The binder, an antibody Fv, covers a helical face of the target that mixes positive charge with greasy patches. Lysines and an arginine line the helices, a methionine and an isoleucine form a nonpolar area between them, and a nearby loop contributes an acidic residue beside a pair of serines. The target is an anti-sigma factor antagonist from Eubacteriales, a type of protein that frees sigma factors by engaging the anti-sigma factors that hold them. Everything below, structures and binding changes alike, comes from a computational model scoring predicted interfaces; nothing was measured.

Target sequence: MECEYQIKGTTLRIFLPQELDHHVSARLREEADLMVETHFIRTIIFDFSGTDWMDSSGIGVILGRYKNMKLSGGHVYAVHLNERMKKIFAMSGMEHLMEEE

Starting binder, heavy chain then light chain: VH: QVQLQQSGAELARPGASVKLSCKASGYDFDLYPTQWLKQRPGQGLEWIGAILPFIDLTKFTQKFKDKATLTADKSSTTAYMQLSSLASEDSAVYYCARISFFADEKSYWGQGTTLTVSS VL: QAVVTQESALTTSPGETVTLTCRSSTGAIDDLQFTNWVQEKPDHLFTGLIGGDLGRFPGVPARFSGSLIGDKAALIITGAQTEDEAIYFCALALGTHLVFGGGTKLTVL

A model of the two together, with the target as the first chain:
Amino acid sequence: MECEYQIKGTTLRIFLPQELDHHVSARLREEADLMVETHFIRTIIFDFSGTDWMDSSGIGVILGRYKNMKLSGGHVYAVHLNERMKKIFAMSGMEHLMEEE
Amino acid sequence: QVQLQQSGAELARPGASVKLSCKASGYDFDLYPTQWLKQRPGQGLEWIGAILPFIDLTKFTQKFKDKATLTADKSSTTAYMQLSSLASEDSAVYYCARISFFADEKSYWGQGTTLTVSS
Amino acid sequence: QAVVTQESALTTSPGETVTLTCRSSTGAIDDLQFTNWVQEKPDHLFTGLIGGDLGRFPGVPARFSGSLIGDKAALIITGAQTEDEAIYFCALALGTHLVFGGGTKLTVL
Repeated sequence: MECEYQIKGTTLRIFLPQELDHHVSARLREEADLMVETHFIRTIIFDFSGTDWMDSSGIGVILGRYKNMKLSGGHVYAVHLNERMKKIFAMSGMEHLMEEE
Repeated sequence: QVQLQQSGAELARPGASVKLSCKASGYDFDLYPTQWLKQRPGQGLEWIGAILPFIDLTKFTQKFKDKATLTADKSSTTAYMQLSSLASEDSAVYYCARISFFADEKSYWGQGTTLTVSS
Repeated sequence: QAVVTQESALTTSPGETVTLTCRSSTGAIDDLQFTNWVQEKPDHLFTGLIGGDLGRFPGVPARFSGSLIGDKAALIITGAQTEDEAIYFCALALGTHLVFGGGTKLTVL
């Protein structure tokens, strides 16, 4: 399964697939970085509504995008996390990115 | 190749402070938490805390909140732990580690630093 | 505060299957409780064995496996080897920090 992207203004919403694994993470890194540059994105929203699994590569791609956006004065949020994803975020130091919609 | 190289053994007196170091190489130091652990002879490992260098985010077990201070120098990829108000119970081997929660990435451990607090 | 309990010592023989267990004072260990298994050999050599997804870390021999058995996490060594004589720690992830058990000393005779 692939990521799905929506751009509204300077906000990039990324609908993550069921599993955020090494292959998905590599592709997400490339595609998100290109969209941020070409559409002057200031906010990334990672949407976990369809996601129930991720590994270290998924953690890494989210943290990497967070680092890049923060350095440019932008924002990163994560929404619709199930209980497993919330625990992974807490373990990884990403808890502050979680938001409710 | 990922490596964590810790500073050498320390001898300190009660009431003093000590600063232990952990030099990381072979990975993006900013993006991975560095974990700190304590092991006294004949006892299990105690997790002291962790630092995520990119944002200087630190977390501690409550017991160590006022004992340990964690810092990181991103340019030298080195994590530091300062232990204050040293007492005999602080005598232990201290480890830094990059602990992976998932099997897709390996965990890495420093070789340990022995701290001896004696009068 | 959570306490993680492990057998203090176990003895086995080469070729035998041995199971080490890890129990939490906070309740049953299930798939929402991430546990790691770590091996300590002489001269403070720590090696991660099993991650919280119950997978084997890269390079770990296939005789090591992780499982959930009843309310506990388990490390299973199928066909123990003499070099498996070591101390084995279980670590339970609770939010942003880890709680380690006291470790199980495994003797292989």

Residues are numbered sequentially along each chain, not by an antibody numbering scheme. In the starting model, heavy-chain D30 paired with target K67, and heavy-chain F54 lay against target Y66, K67 and K70. Heavy-chain F101 and F102 covered target M91 and I88, while D104 of the same chain hydrogen-bonded with target S56 and S57. The light chain contributed L32 near target R84 and K87, and F34 over R84, I88 and M91. This design was the first reference.

The first variant carried I to F at position 55 of the heavy chain, in CDR-H2. It was a better predicted binder than the reference. I55 had rested on target K70, whereas F55 reached target L63, Y66 and H96. Light-chain L32 also picked up contact with target E83. The larger aromatic side chain probably suited this partly nonpolar patch better in this setting. The variant became the new reference.

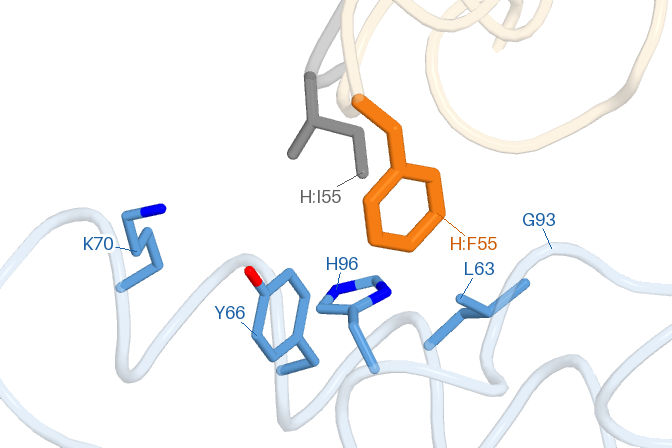
Heavy-chain I to F at position 55, with the old side chain in gray, the new one in orange and target residues L63, Y66, K70, G93 and H96 in blue. Dashes in these pictures mark polar contacts in a single prediction; only those that persist from model to model count as bonds in the text.

Next came D to T at position 104 of the heavy chain, in CDR-H3. Predicted binding was greatly reduced. In the reference, the D104 side chain hydrogen-bonded with the side chain of target S56 and with the backbone of S56 and S57, despite sitting close to the like-charged D55. T104 kept only a slight contact with D55. Heavy-chain E105 gained a hydrogen bond to S56, and heavy-chain F102 and light-chain F34 moved onto target W53, but heavy-chain L31 lost K67. The likely cause is the loss of the aspartate's hydrogen bonds, which the shorter, uncharged threonine did not replace. The reference stayed as it was.

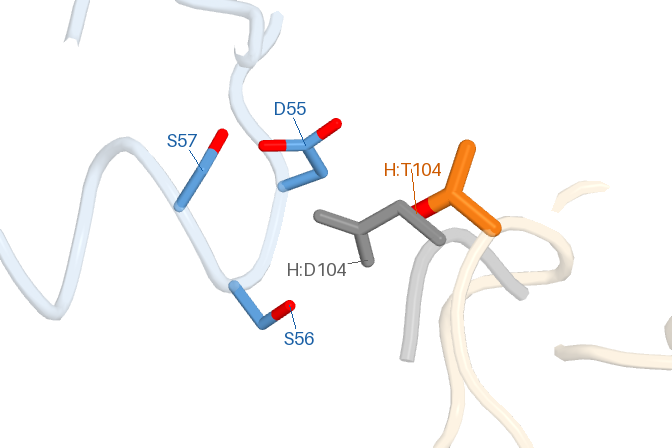
Heavy-chain D to T at position 104, shown with target residues D55, S56 and S57.

In the light chain, D to N at position 31, in CDR-L1, left predicted binding essentially unchanged. Before and after, this residue's backbone hydrogen-bonded with target R84. Because that contact does not depend on the side chain, swapping a charged group for a neutral one of similar size may have mattered little. The substitution was not carried forward.

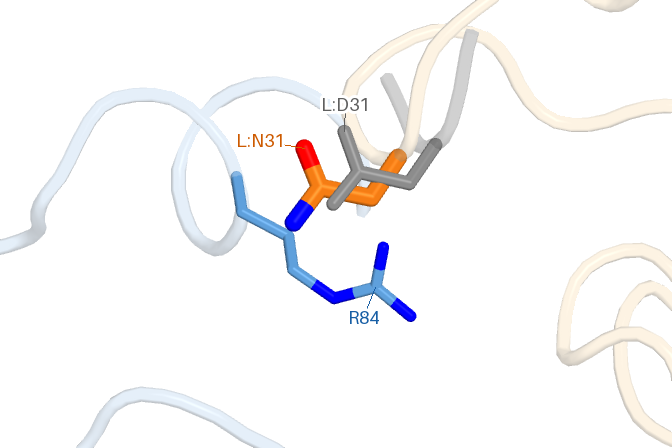
Light-chain D to N at position 31, shown with target residue R84.

Another CDR-L1 variant had F to W at position 34 of the light chain, and its predicted binding was about the same as the reference's. Both aromatic side chains lay against target R84, K87, I88 and M91. Heavy-chain F102 and light-chain D53 gained contact with target W53, while light-chain D31 lost its backbone hydrogen bond to R84. One large aromatic ring system seems to have stood in for another here. The reference kept F34.

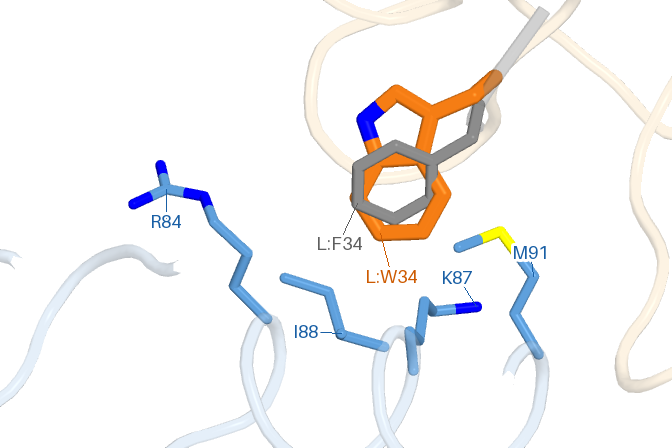
Light-chain F to W at position 34, shown with target residues R84, K87, I88 and M91.

Heavy-chain position 104 was then changed from D to Y. This variant was a much poorer predicted binder. The model did not settle on a trustworthy arrangement for it, so there are no new contacts to interpret. What the reference had at stake was the same set of hydrogen bonds to target S56 and S57, and a bulky, neutral tyrosine is a poor stand-in for a compact, charged aspartate. D104 therefore remained in the reference.

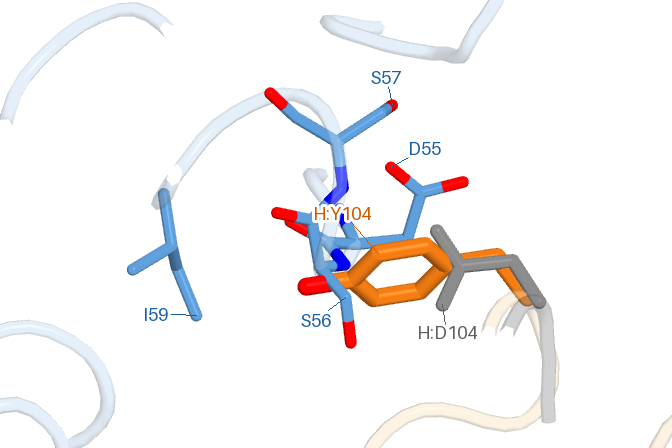
Heavy-chain D to Y at position 104, with the variant laid onto the earlier design's pose and target residues D55, S56, S57 and I59 drawn.

The substitution G to I at position 95 of the light chain, in CDR-L3, reduced predicted binding. G95 had only grazed target A90 and M91, and I95 touched A90 just as lightly. Elsewhere, light-chain D31 lost its backbone hydrogen bond to R84, L32 lost E83 and F34 lost R84, although heavy-chain F102 and light-chain D53 gained W53. The added bulk earned no real contact of its own and may have disturbed its neighbors. The reference was unchanged.

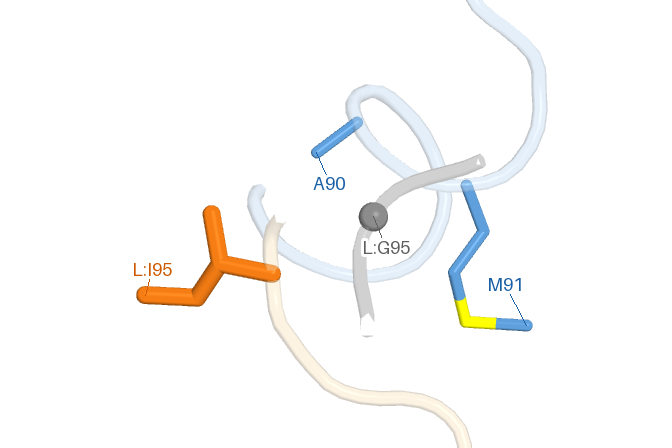
Light-chain G to I at position 95, shown with target residues A90 and M91.

With F to L at position 101 of the heavy chain, in CDR-H3, the variant was a better predicted binder. Both side chains sat on target M91. Around them, light-chain L98 gained contact with M91 as light-chain F34 lost it. Leucine is smaller but still nonpolar, so it could keep the greasy contact while easing the fit, though the contacts alone do not account for the improvement. L101 entered the reference.

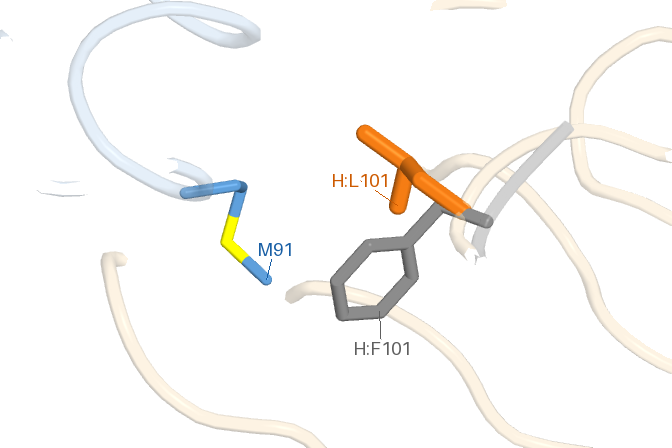
Heavy-chain F to L at position 101, shown with target residue M91.

A to W at position 93 of the light chain, in CDR-L3, gave predicted binding about equal to the reference's. A93 had touched target M91 and hydrogen-bonded to K87 through its backbone; W93 kept M91 but lost the bond to K87. Light-chain F34 regained M91, and L98 let go of it. The larger nonpolar surface may simply have offset what was lost. A93 was retained.

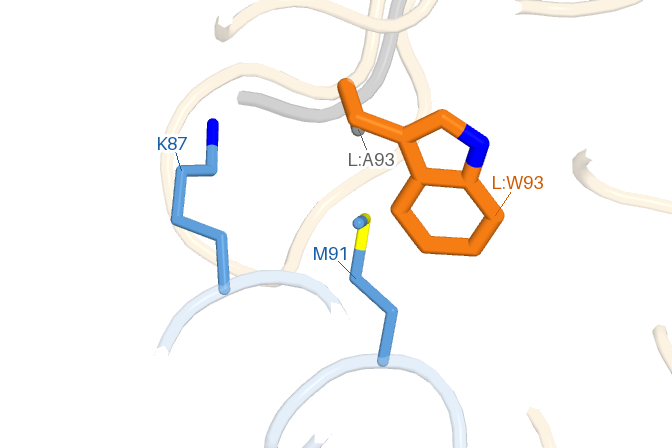
Light-chain A to W at position 93, shown with target residues K87 and M91.

At heavy-chain position 54, in CDR-H2, F was replaced by V, and predicted binding improved. F54 had lain against target Y66, K67 and K70. V54 still covered Y66 and K67, and its backbone now hydrogen-bonded to K70. Heavy-chain D30 gained a salt bridge with K67, and L31 reached L63. On the light chain, L32 and A93 gave up their backbone hydrogen bonds to K87. The smaller valine may have left room for the opposite charges of D30 and K67 to meet. The variant became the reference.

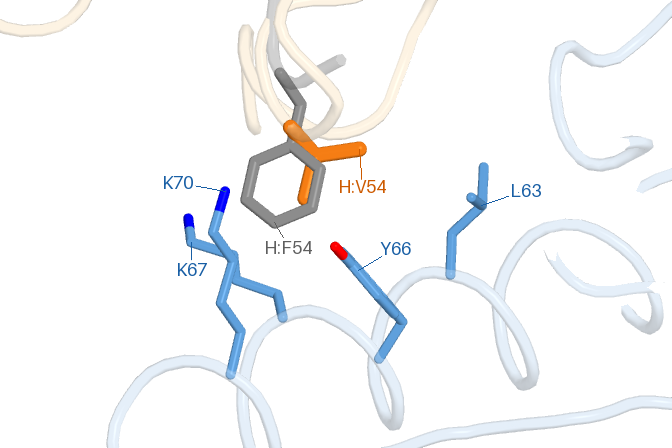
Heavy-chain F to V at position 54, shown with target residues L63, Y66, K67 and K70.

Position 101 of the heavy chain was revisited with L to K, which made a much poorer predicted binder. No dependable placement emerged for the variant, so its contacts cannot be read. L101 had been resting on target M91, and a charged lysine is badly matched to that nonpolar partner, which probably explains the drop. The reference kept leucine.

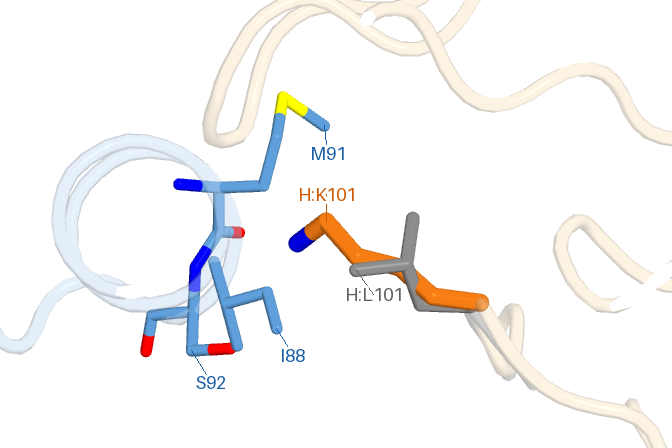
Heavy-chain L to K at position 101, with the variant laid onto the earlier design's pose and target residues I88, M91 and S92 drawn.

Then F to L at position 55 of the heavy chain left predicted binding about where it was. In the reference by this stage, F55 touched target L63, Y66, G93, M94 and L97; L55 held only Y66. In partial exchange, heavy-chain L31 gained G64, L52 gained L63, and D56 formed a salt bridge with K70. Those neighboring contacts may have made up for the smaller side chain. F55 stayed.

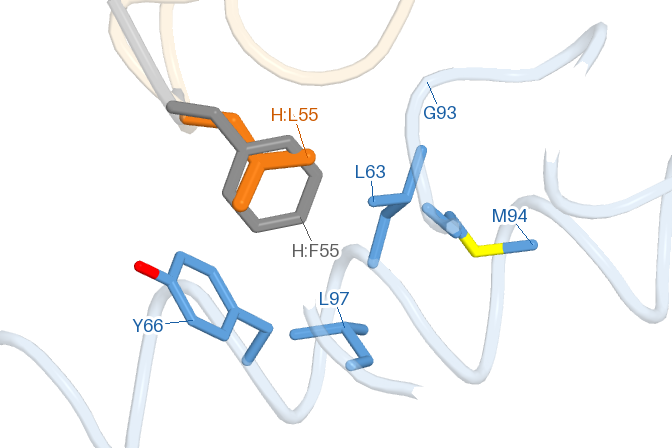
Heavy-chain F to L at position 55, shown with target residues L63, Y66, G93, M94 and L97.

Two light-chain substitutions came together in the next variant: L to P at position 32, in CDR-L1, and G to S at position 95, in CDR-L3. It was a poorer predicted binder. L32 had covered target E83, R84 and K87, but P32 made no lasting contact with the target. S95 merely brushed K87 and M91, much as G95 had brushed M91. Light-chain Q33 gained R84 and heavy-chain F102 gained M54 and S56. Against that, heavy-chain S100 lost its hydrogen bond to S56, D104 lost its bond to the backbone of S57, and light-chain T96 left A90. Losing the leucine's nonpolar contact is a plausible cause, but the pair was never separated. Neither substitution was kept.

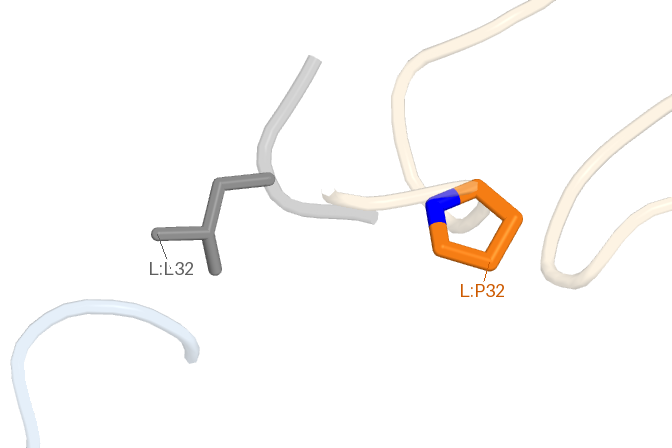
Light-chain L to P at position 32, with the old binder laid onto the new pose and no target residue close enough to be drawn.

F to I at position 55 of the heavy chain restored the residue of the starting design, and predicted binding was unchanged within the model's resolution. I55 touched target Y66 and H96, a narrower footprint than that of F55. Heavy-chain L31 gained G64 and L52 gained L63, while F102 lost I59. The earlier advantage of phenylalanine over isoleucine thus did not reappear, perhaps because the surrounding loop now differed. The reference retained F55.

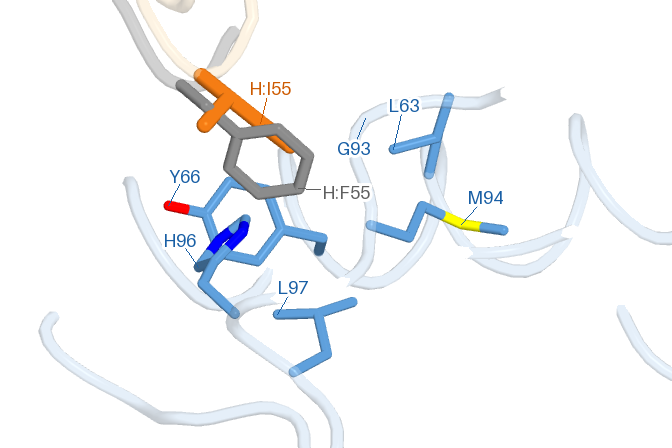
Heavy-chain F to I at position 55, shown with target residues L63, Y66, G93, M94, H96 and L97.

For L to F at position 98 of the light chain, in CDR-L3, predicted binding again matched the reference. Either side chain rested on target M91. Heavy-chain L101 gained I88 and F102 lost I59. Both residues are nonpolar, which probably explains why the methionine accepted them equally. L98 was kept.

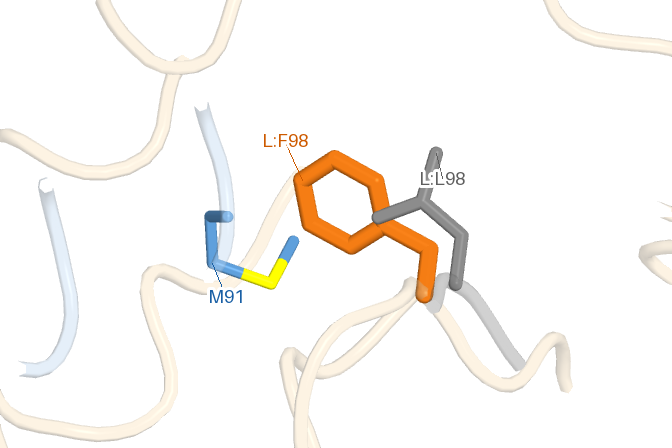
Light-chain L to F at position 98, shown with target residue M91.

Heavy-chain position 55 was also changed from F to K, with no clear change in predicted binding. K55 touched only target H96. Heavy-chain D30 lost its contact and salt bridge with K67, and V54 lost K67 too, while D28 moved onto K67, L31 onto Y66 and Y32 onto L63. These shifts do not fully explain so even a result, though the neighbors may have compensated. The substitution was not adopted.

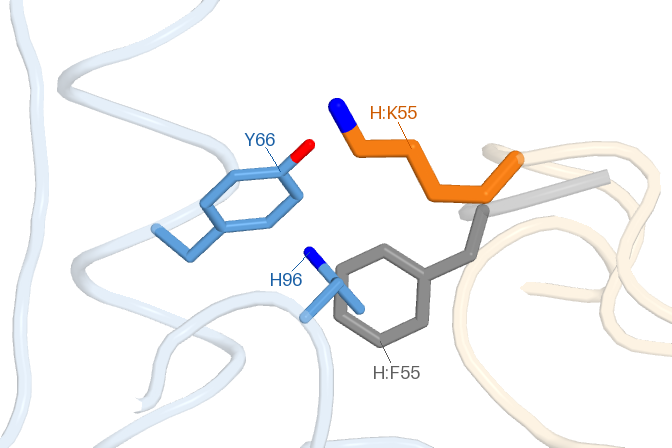
Heavy-chain F to K at position 55, with the old binder laid onto the new pose and target residues Y66 and H96 drawn.

A further paired variant combined P to W at position 33 of the heavy chain, in CDR-H1, with T to A at position 96 of the light chain, in CDR-L3. It was a better predicted binder. P33 had made no steady contact, whereas the W33 side chain hydrogen-bonded to the backbone of target M91 and lay against S92 and G93. A96 only skimmed A90 and M91, where T96 had sat against A90. Heavy-chain F102 gained W53 and M91, and light-chain F34 gained W53 but lost R84. Heavy-chain L52 lost G93, and K59 lost a salt bridge with E95. The large, aromatic tryptophan is the likelier source of the gain, but the two changes were not tested apart. Both entered the reference.

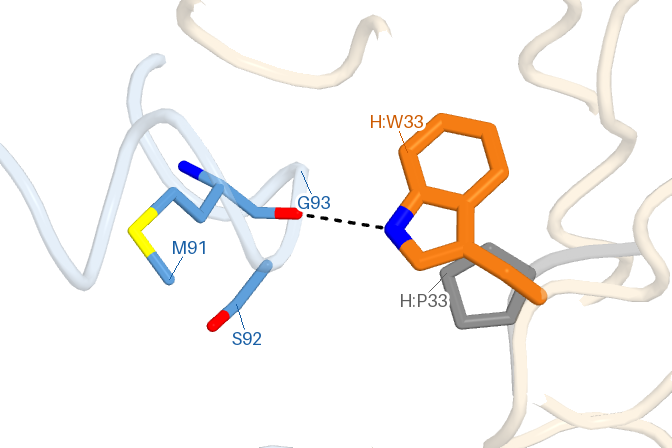
Heavy-chain P to W at position 33, shown with target residues M91, S92 and G93.

That variant was the best design overall, and a far better predicted binder than the starting one. It differed from the start by I55F, F101L, F54V and P33W in the heavy chain and T96A in the light chain.

Best design, heavy chain then light chain: VH: QVQLQQSGAELARPGASVKLSCKASGYDFDLYWTQWLKQRPGQGLEWIGAILPVFDLTKFTQKFKDKATLTADKSSTTAYMQLSSLASEDSAVYYCARISLFADEKSYWGQGTTLTVSS VL: QAVVTQESALTTSPGETVTLTCRSSTGAIDDLQFTNWVQEKPDHLFTGLIGGDLGRFPGVPARFSGSLIGDKAALIITGAQTEDEAIYFCALALGAHLVFGGGTKLTVL

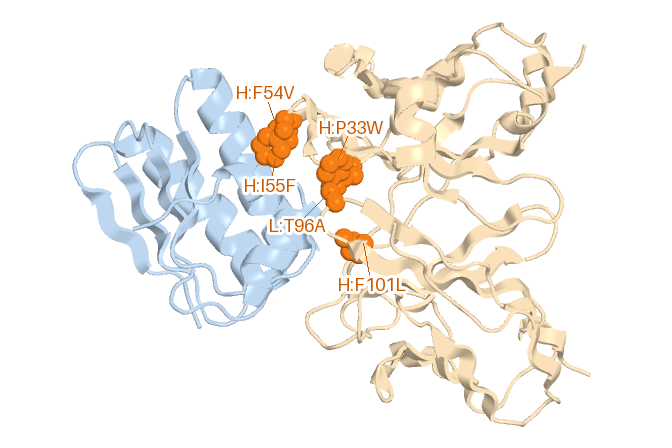
The whole final complex, with the target in pale blue, the binder in pale orange and the side chains that differ from the start as orange spheres.

What the predictions favor for this target is a binder that matches each patch with its own chemistry. Beside target S56 and S57, heavy-chain position 104 should stay aspartate: both the small, neutral threonine and the bulky tyrosine were much poorer, even though the aspartate sits near D55. Over target M91, heavy-chain position 101 wants a nonpolar side chain, with leucine ahead of phenylalanine and lysine to be avoided. Near target K67, acidic residues at heavy-chain positions 28 and 30 form salt bridges in the final model, though neither was itself varied. Valine at position 54 was favored over phenylalanine alongside them.

Heavy-chain position 55 is forgiving. Phenylalanine helped at first, yet leucine, isoleucine and lysine all held level later, so its value depends on the surrounding loop. Tryptophan at heavy-chain position 33 looks promising against target M91, S92 and G93, with the caveat that it arrived together with T96A.

On the light chain, positions 34, 93 and 98 accepted larger or different nonpolar side chains around M91 without gain, and position 31 accepted asparagine in place of aspartate. Isoleucine at position 95 is best avoided. Proline at position 32 is suspect because it gave up the leucine's contacts, but its effect was never isolated from that of serine at position 95.